# Tuning a minibinder against a Pseudomonas GCN5-like N-acetyltransferase

Target sequence: MDPLIAIQPPASGDAGIVSRILERSIRGGCALDHRNNPCVVEAWLRNKRCDDVSRWLADDALYLRLGWLEGKPVGVALALASGEICLCYVQPESFRRGVGRALMAAMEAILRRQGHHRAMLYSTRTACAFHEHLGYRQTGRPMRLSGLLLVPMDKLLGKSDEVCADGLVKRA

Starting 83-residue binder: NEEEAKIAALKKKLEKLKRELEEGKIKNPILALVELRKEFLKKFLGIDDDDDDDDDDDDDDDEEMSSSAQELFDEIFSYIIQV

Predicted starting complex, target first:
């Protein structure tokens, strides 16, 4: 990982920063998907406001991480305890510096430690090539949602290191 | 009919979840919504994300969902965090 990149849980006061990164990333980085249609943009951002992020921070089934580049918060990723990676966004001015890859690696590591053998996500068209480079593959037909086209994708995760938690694996 | 009954049942579950969210009664609200999304996908699109490879038929008829089923799909997904 680039030594100028840090991936860390947000502090309790960081809900506004998280929401702002999401808004800037969607507005400025996802035009292929929303085509600057204000109804589509508003629907996409409706569940990503400061209040929403505060609820995410209080939910112990959600794993939220900030990505820092050169001491500045520039990216956000979120995974569910169910094995889904819900979002991964980097602000447009910080693209192609490895922050997105680092965020996804952090999400995958969390899911692997929780015993998941597979990570799944719904990808925007903007992000399909990014996910493919990380080893994700399309698993079904694209789905239309409120003016967006979402592509279901998954990736097989490696063997979990938690197998030794109980030390015993019973045969049949 | 049978589809209308499926829509009504899922819509009832969604409205119950919405009230419980407002009341603060759900420990993990996003997981609850994801389970409802999984139920919809299984019942209306034949999608089962358990470790099966291809139980679904290879039809490309653009999913013969009614407009009511599509509206419910959009509503359920609008409450879940999406990329």
């Amino acid at each position: 990982m680039d030594p100028l990149i840090a991936i860390q849980p947000p502090a309790s006061g960081d809900a506004g920063i998280v929401s702002r990164i999401l808004e800037r990333s969607i507005r400025g980085g996802c035009a292929l998907d929303h085509r600057n249609n204000p109804c589509v943009v508003e629907a996409w951002l409706r569940n990503k406001r400061c209040d929403d992020v505060s609820r995410w921070l209080a939910d112990d089934a959600l794993y939220l991480r900030l990505g820092w580049l050169e001491g500045k918060p520039v990216g956000v990723a979120l995974a569910l305890a169910s094995g889904e990676i819900c979002l991964c966004y980097v602000q447009p001015e910080s693209f192609r510096r490895g922050v997105g890859r680092a965020l996804m690696a952090a999400m995958e590591a969390i899911l692997r430690r929780q015993g998941h053998h597979r990570a799944m996500l719904y990808s925007t068209r903007t992000a399909c090539a990014f996910h493919e480079h990380l080893g994700y593959r399309q698993t079904g037909r694209p789905m239309r949602l409120s003016g967006l086209l979402l592509v279901p994708m998954d990736k097989l995760l490696g063997k979990s290191d938690e197998v030794c938690a109980d030390g015993l694996v019973k045969r049949a | 009919n049978e589809e209308e009954a499926k829509i009504a049942a899922l819509k009832k579950k969604l409205e119950k979840l919405k009230r419980e969210l407002e009341e603060g009664k759900i420990k993990n609200p996003i997981l609850a919504l994801v389970e409802l999304r999984k139920e919809f996908l299984k019942k209306f699109l034949g999608i089962d994300d358990d470790d099966d490879d291809d139980d679904d038929d290879d039809d490309d008829d653009d999913e013969e969902m009614s407009s009511s089923a599509q509206e419910l799909f959009d509503e359920i997904f609008s409450y879940i965090i999406q990329v």

The starting binder's helix 2 lay against target L62, L80 and E84, and helix 3 against target M143 and L145. Its tail reached a hydrophobic patch around target W56, L78 and C86. All structures and binding outcomes here were computed, not measured.

Replacements always refer to the binder, and each design was built on the best design so far.

## 1. F77Y+I80V+Q82R

Binder F77, in helix 3, rested on target L145, while tail residues I80 and Q82 made backbone hydrogen bonds with target N47 and K48. The replacements left the predicted hold far looser and were dropped. No reliable pose emerged, so the contacts could not single out a cause.

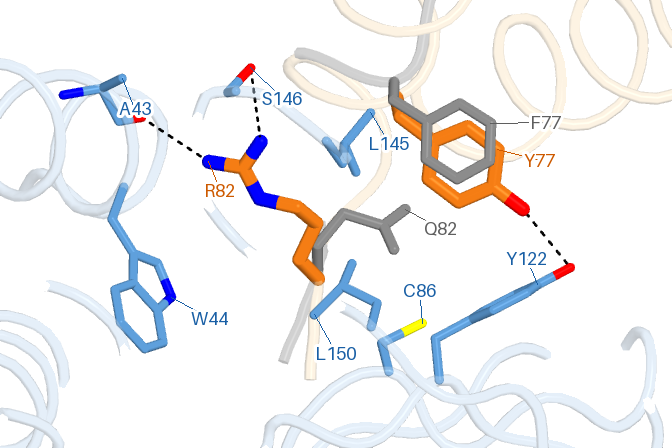
Q82R and F77Y near target W44, C86, Y122 and L145, with old side chains gray, new ones orange and target residues blue. In every panel, a dashed line is a polar contact in that particular model; the description keeps to bonds found in a majority of the models.

## 2. D49E+Q82G

Binder D49, in the long acidic loop, had no lasting contact, and Q82 had its bond with target K48. Benchmarked against the start, this variant ranked higher for predicted binding and was carried forward.

E49 lay against target M120 and Y122, hydrogen-bonding to Y122 and, through backbone, to R118. G82 only grazed the target, while binder F77 gained target Y122. Glutamate's extra reach plausibly helped, though neither replacement was tested alone.

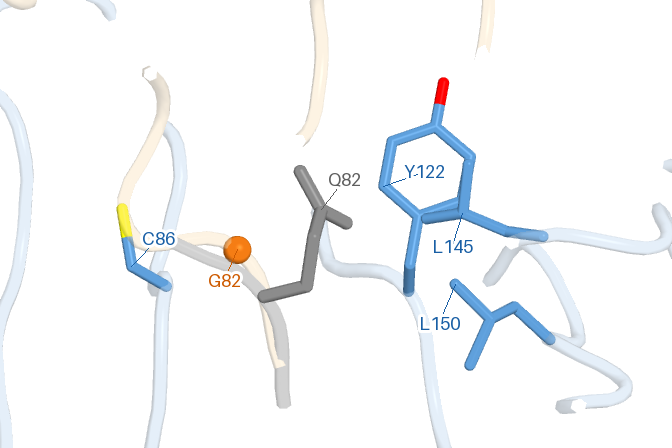
Q82G near target C86, Y122, L145 and L150.

## 3. N28S

Binder N28, just before helix 2, hydrogen-bonded to target D59 and D60 and touched A61. The expected effect on affinity was detrimental, so N28 stayed.

Serine lost both bonds, and binder K27 lost its salt bridge to target D60. Serine was probably too short to serve this acidic loop.

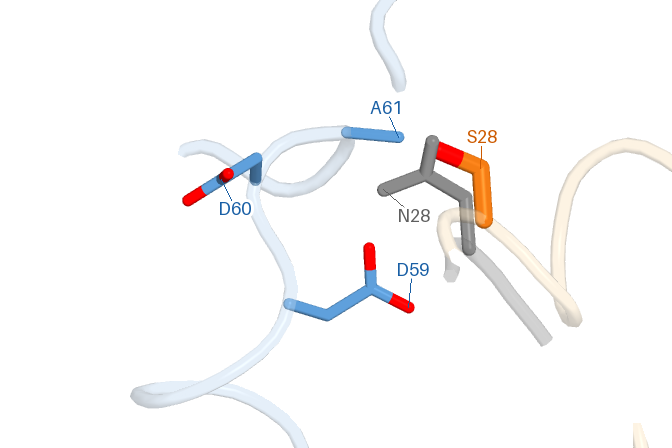
N28S beside target D59, D60 and A61.

## 4. R37Q+D57Q+I81H

Binder R37, in helix 2, formed a salt bridge with target E84, loop residue D57 had no regular partner, and I81 sat against target W56, L78 and C86. Predicted association was strongly disfavored, and the variant was discarded.

No dependable pose was found. Removing a charge pair and putting polar histidine in a greasy patch were both plausible, unseparated causes.

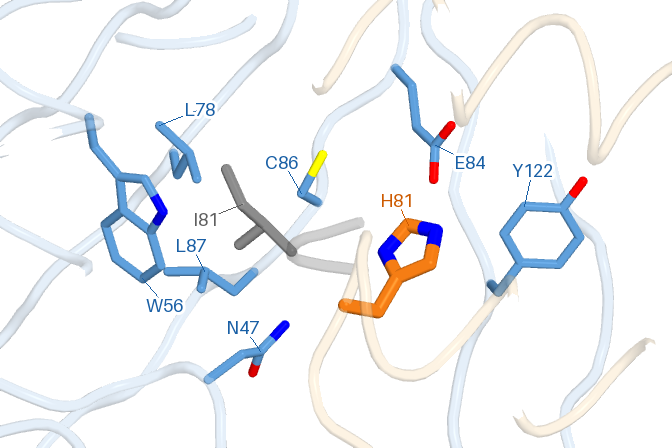
I81H among target W56, L78, C86 and L87.

## 5. D51R

Binder D51, in the long loop, brushed target R118. The replacement left the modelled hold about as it was and was not kept. Arginine added a backbone hydrogen bond with target R118, but reversing the charge apparently mattered little.

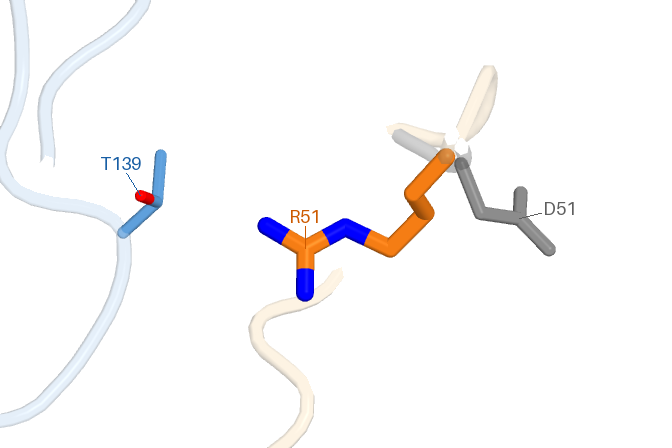
D51R near target T139.

## 6. D51H

Binder D51 again started with only its light touch on target R118. This variant ranked about equally for predicted binding, so D51 remained. Histidine made the same glancing contact, suggesting a tolerant position, although binder V83 lost a backbone bond with target K48.

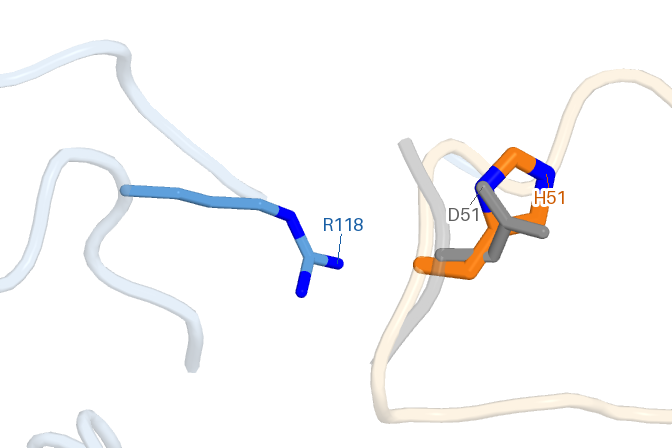
D51H beside target R118.

## 7. I47V

Binder loop residue I47 skimmed target M143. Little effect on affinity was expected, and I47 was retained. Valine lost that contact, which was presumably too marginal to matter, and the bond between binder V83 and target K48 again disappeared.

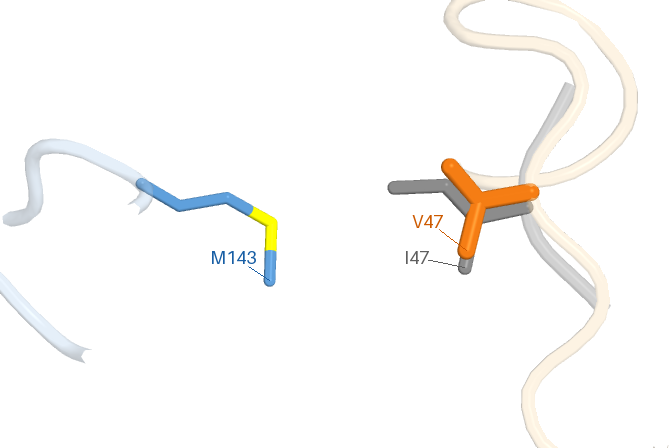
I47V near target M143.

## 8. G82I

Binder G82 lightly touched target K48 and C86. With isoleucine, predicted association was on par with the best design so far, and glycine stayed.

I82 settled against target Y122 and L150, but binder F77 lost target Y122, and binder Q70 lost its bond to target R144. Gains and losses may have cancelled.

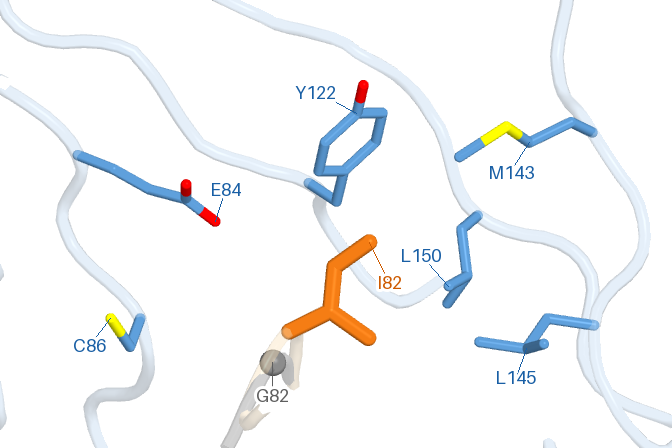
G82I near target C86, Y122 and L150.

## 9. D57G

Binder D57 had no persistent contact. The replacement left the computed hold essentially unchanged and was not adopted. Glycine found no partner either, suggesting that this loop position lay outside the interface.

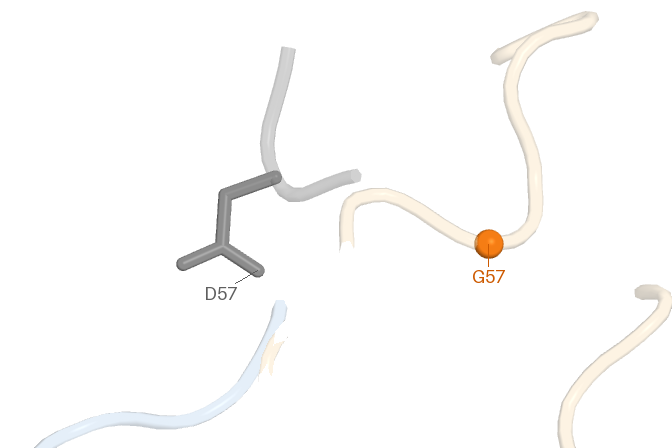
D57G, with the old binder laid onto the new pose and no target residue close enough to draw.

## 10. I81P

Binder I81 lay against target W56, L78 and C86. Benchmarked against the best design so far, the proline variant ranked higher for predicted binding and took its place.

P81 kept target W56 and L78, and binder D74 gained target S146. Proline's compact, nonpolar ring may have suited the patch while restraining the tail in its bound shape.

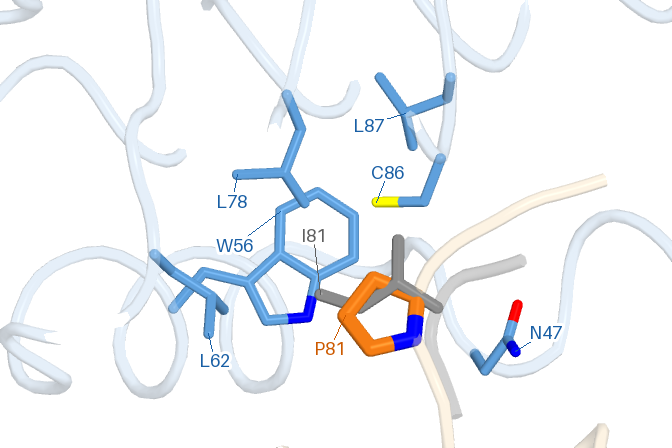
I81P among target W56, L62, L78 and C86.

## 11. D58N+D62V+F77Y

In the binder's long loop, D58 formed a salt bridge with target R141 and D62 had no regular partner. Binder F77 touched target Y122 and L145. The expected effect on affinity was beneficial, and all three were kept.

N58 gave up the bridge, but V62 nestled against target P142, R144 and L149. Binder E63 gained contacts along target R141 to M143, including backbone pairing with P142, and Y77 added target L150. Better loop docking was a plausible explanation, though credit remained shared. Evidently F77Y, also in design 1, could be accommodated.

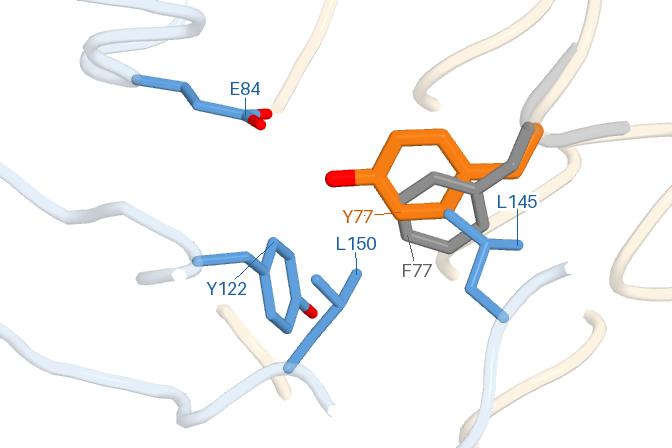
F77Y near target Y122, L145 and L150.

## 12. I30A+D59L+D61K

Binder I30, in helix 2, touched target L62. Binder D59 formed a salt bridge with target R141, which binder D61 also touched. Predicted association was favored, making this the best design so far.

A30 kept target L62 and added a backbone bond with target D59. Binder L59 lay along target Q138 and G140, with a backbone bond to Q138, while K61 made only faint contact. Binder P29 and L31 also gained contacts, so helix 2 may have seated more closely, but no replacement was isolated.

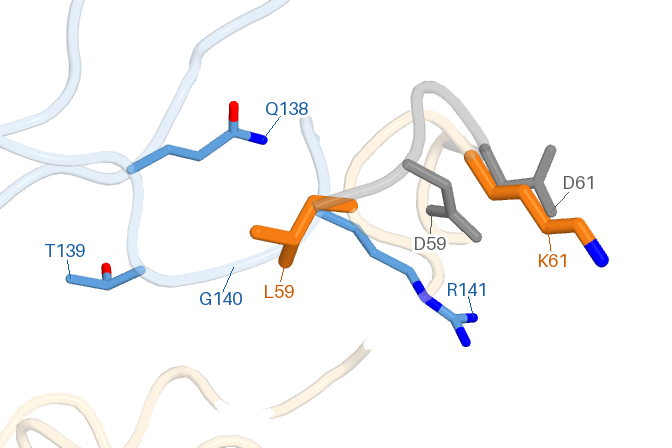
D59L and D61K alongside target Q138, T139, G140 and R141.

## 13. L31K+D51Y+Q70M

Binder L31, in helix 2, covered target A61, L80 and S82, and D51 brushed target R118. Binder Q70, in helix 3, touched target R144 and hydrogen-bonded to its backbone. The replacements left the predicted hold far looser and were dropped.

K31 kept only glancing contacts, M70 disengaged, and Y51 remained peripheral. Charge on a largely nonpolar patch and the lost hydrogen bond were likelier culprits than the previously tolerant position 51.

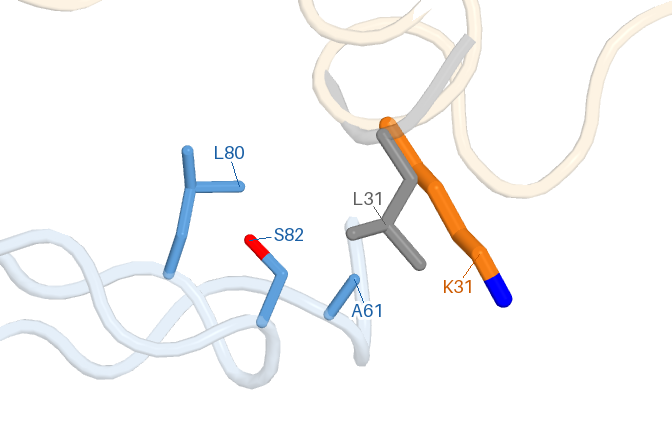
L31K facing target A61, L80 and S82.

## 14. Q70Y

Binder Q70 leaned on target R144 and bonded to its backbone. The tyrosine variant ranked lower for predicted binding, so glutamine stayed.

Y70 still touched target R144 but lacked the hydrogen bond, as M70 had, and binder V83 lost target Y122. Bulk apparently could not substitute for a well-placed amide.

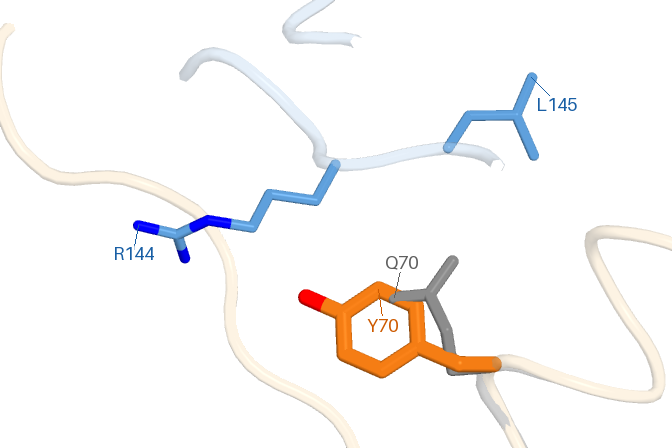
Q70Y beside target R144 and L145.

## 15. E63R

Binder loop residue E63 touched target R141 and M143 and paired backbones with P142. No real effect on affinity was expected, and E63 was retained.

Arginine preserved those contacts despite placing like charge near target R141, while neighboring loop bonds rearranged. The backbone probably mattered more than the charge.

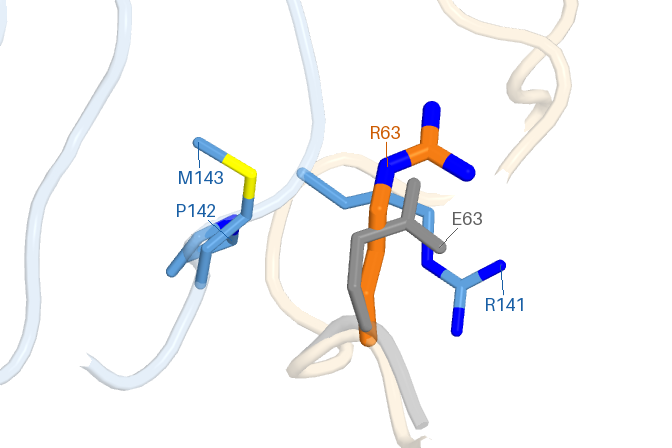
E63R along target R141, P142 and M143.

## 16. E49G+P81L

Binder E49 engaged target R118, M120 and Y122, and P81 rested on target W56, L62 and L78. Predicted association was strongly disfavored, and both replacements were discarded.

G49 lost its contacts, L81 merely grazed target N47 and W56, and binder S78 lost its backbone bond with target N47. Two anchors seemed to loosen together, leaving their shares unknown.

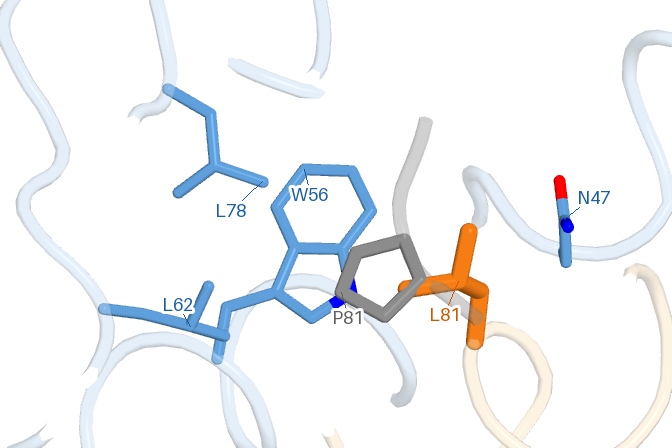
P81L near target N47, W56, L62 and L78.

## The best design overall

Design 12 finished on top, with a confidently modelled interface and far better predicted binding than the start. It carried I30A+D49E+D58N+D59L+D61K+D62V+F77Y+I81P+Q82G.

Final sequence: NEEEAKIAALKKKLEKLKRELEEGKIKNPALALVELRKEFLKKFLGIDEDDDDDDDDNLDKVEEMSSSAQELFDEIYSYIPGV

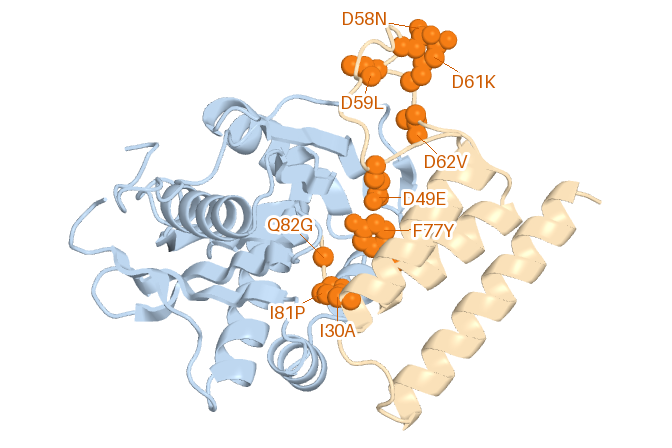
The final complex, with target pale blue, binder pale orange and side chains differing from the start as orange spheres.

## What this target wants

Single replacements gave the clearest evidence. The predictions favored binder N28 for bonding to target D59 and D60, Q70 for bonding to target R144's backbone, and compact, nonpolar P81 against target W56 and L78.

With less isolated support, they favored nonpolar L31 on target L80, positive R37 opposite target E84, E49 reaching target Y122, and aromatic Y77 on target L145. The favored loop laid nonpolar L59 and V62 along target Q138 to R144, and binder V83 paired backbones with target C86.

Binder positions 47, 51, 57, 63 and 82 tolerated the single replacements tried, without predicted gain. The predictions argued against shortening N28 or losing Q70's amide and, more tentatively, against charging position 31, neutralizing R37, stripping E49's side chain, or putting histidine or leucine at 81.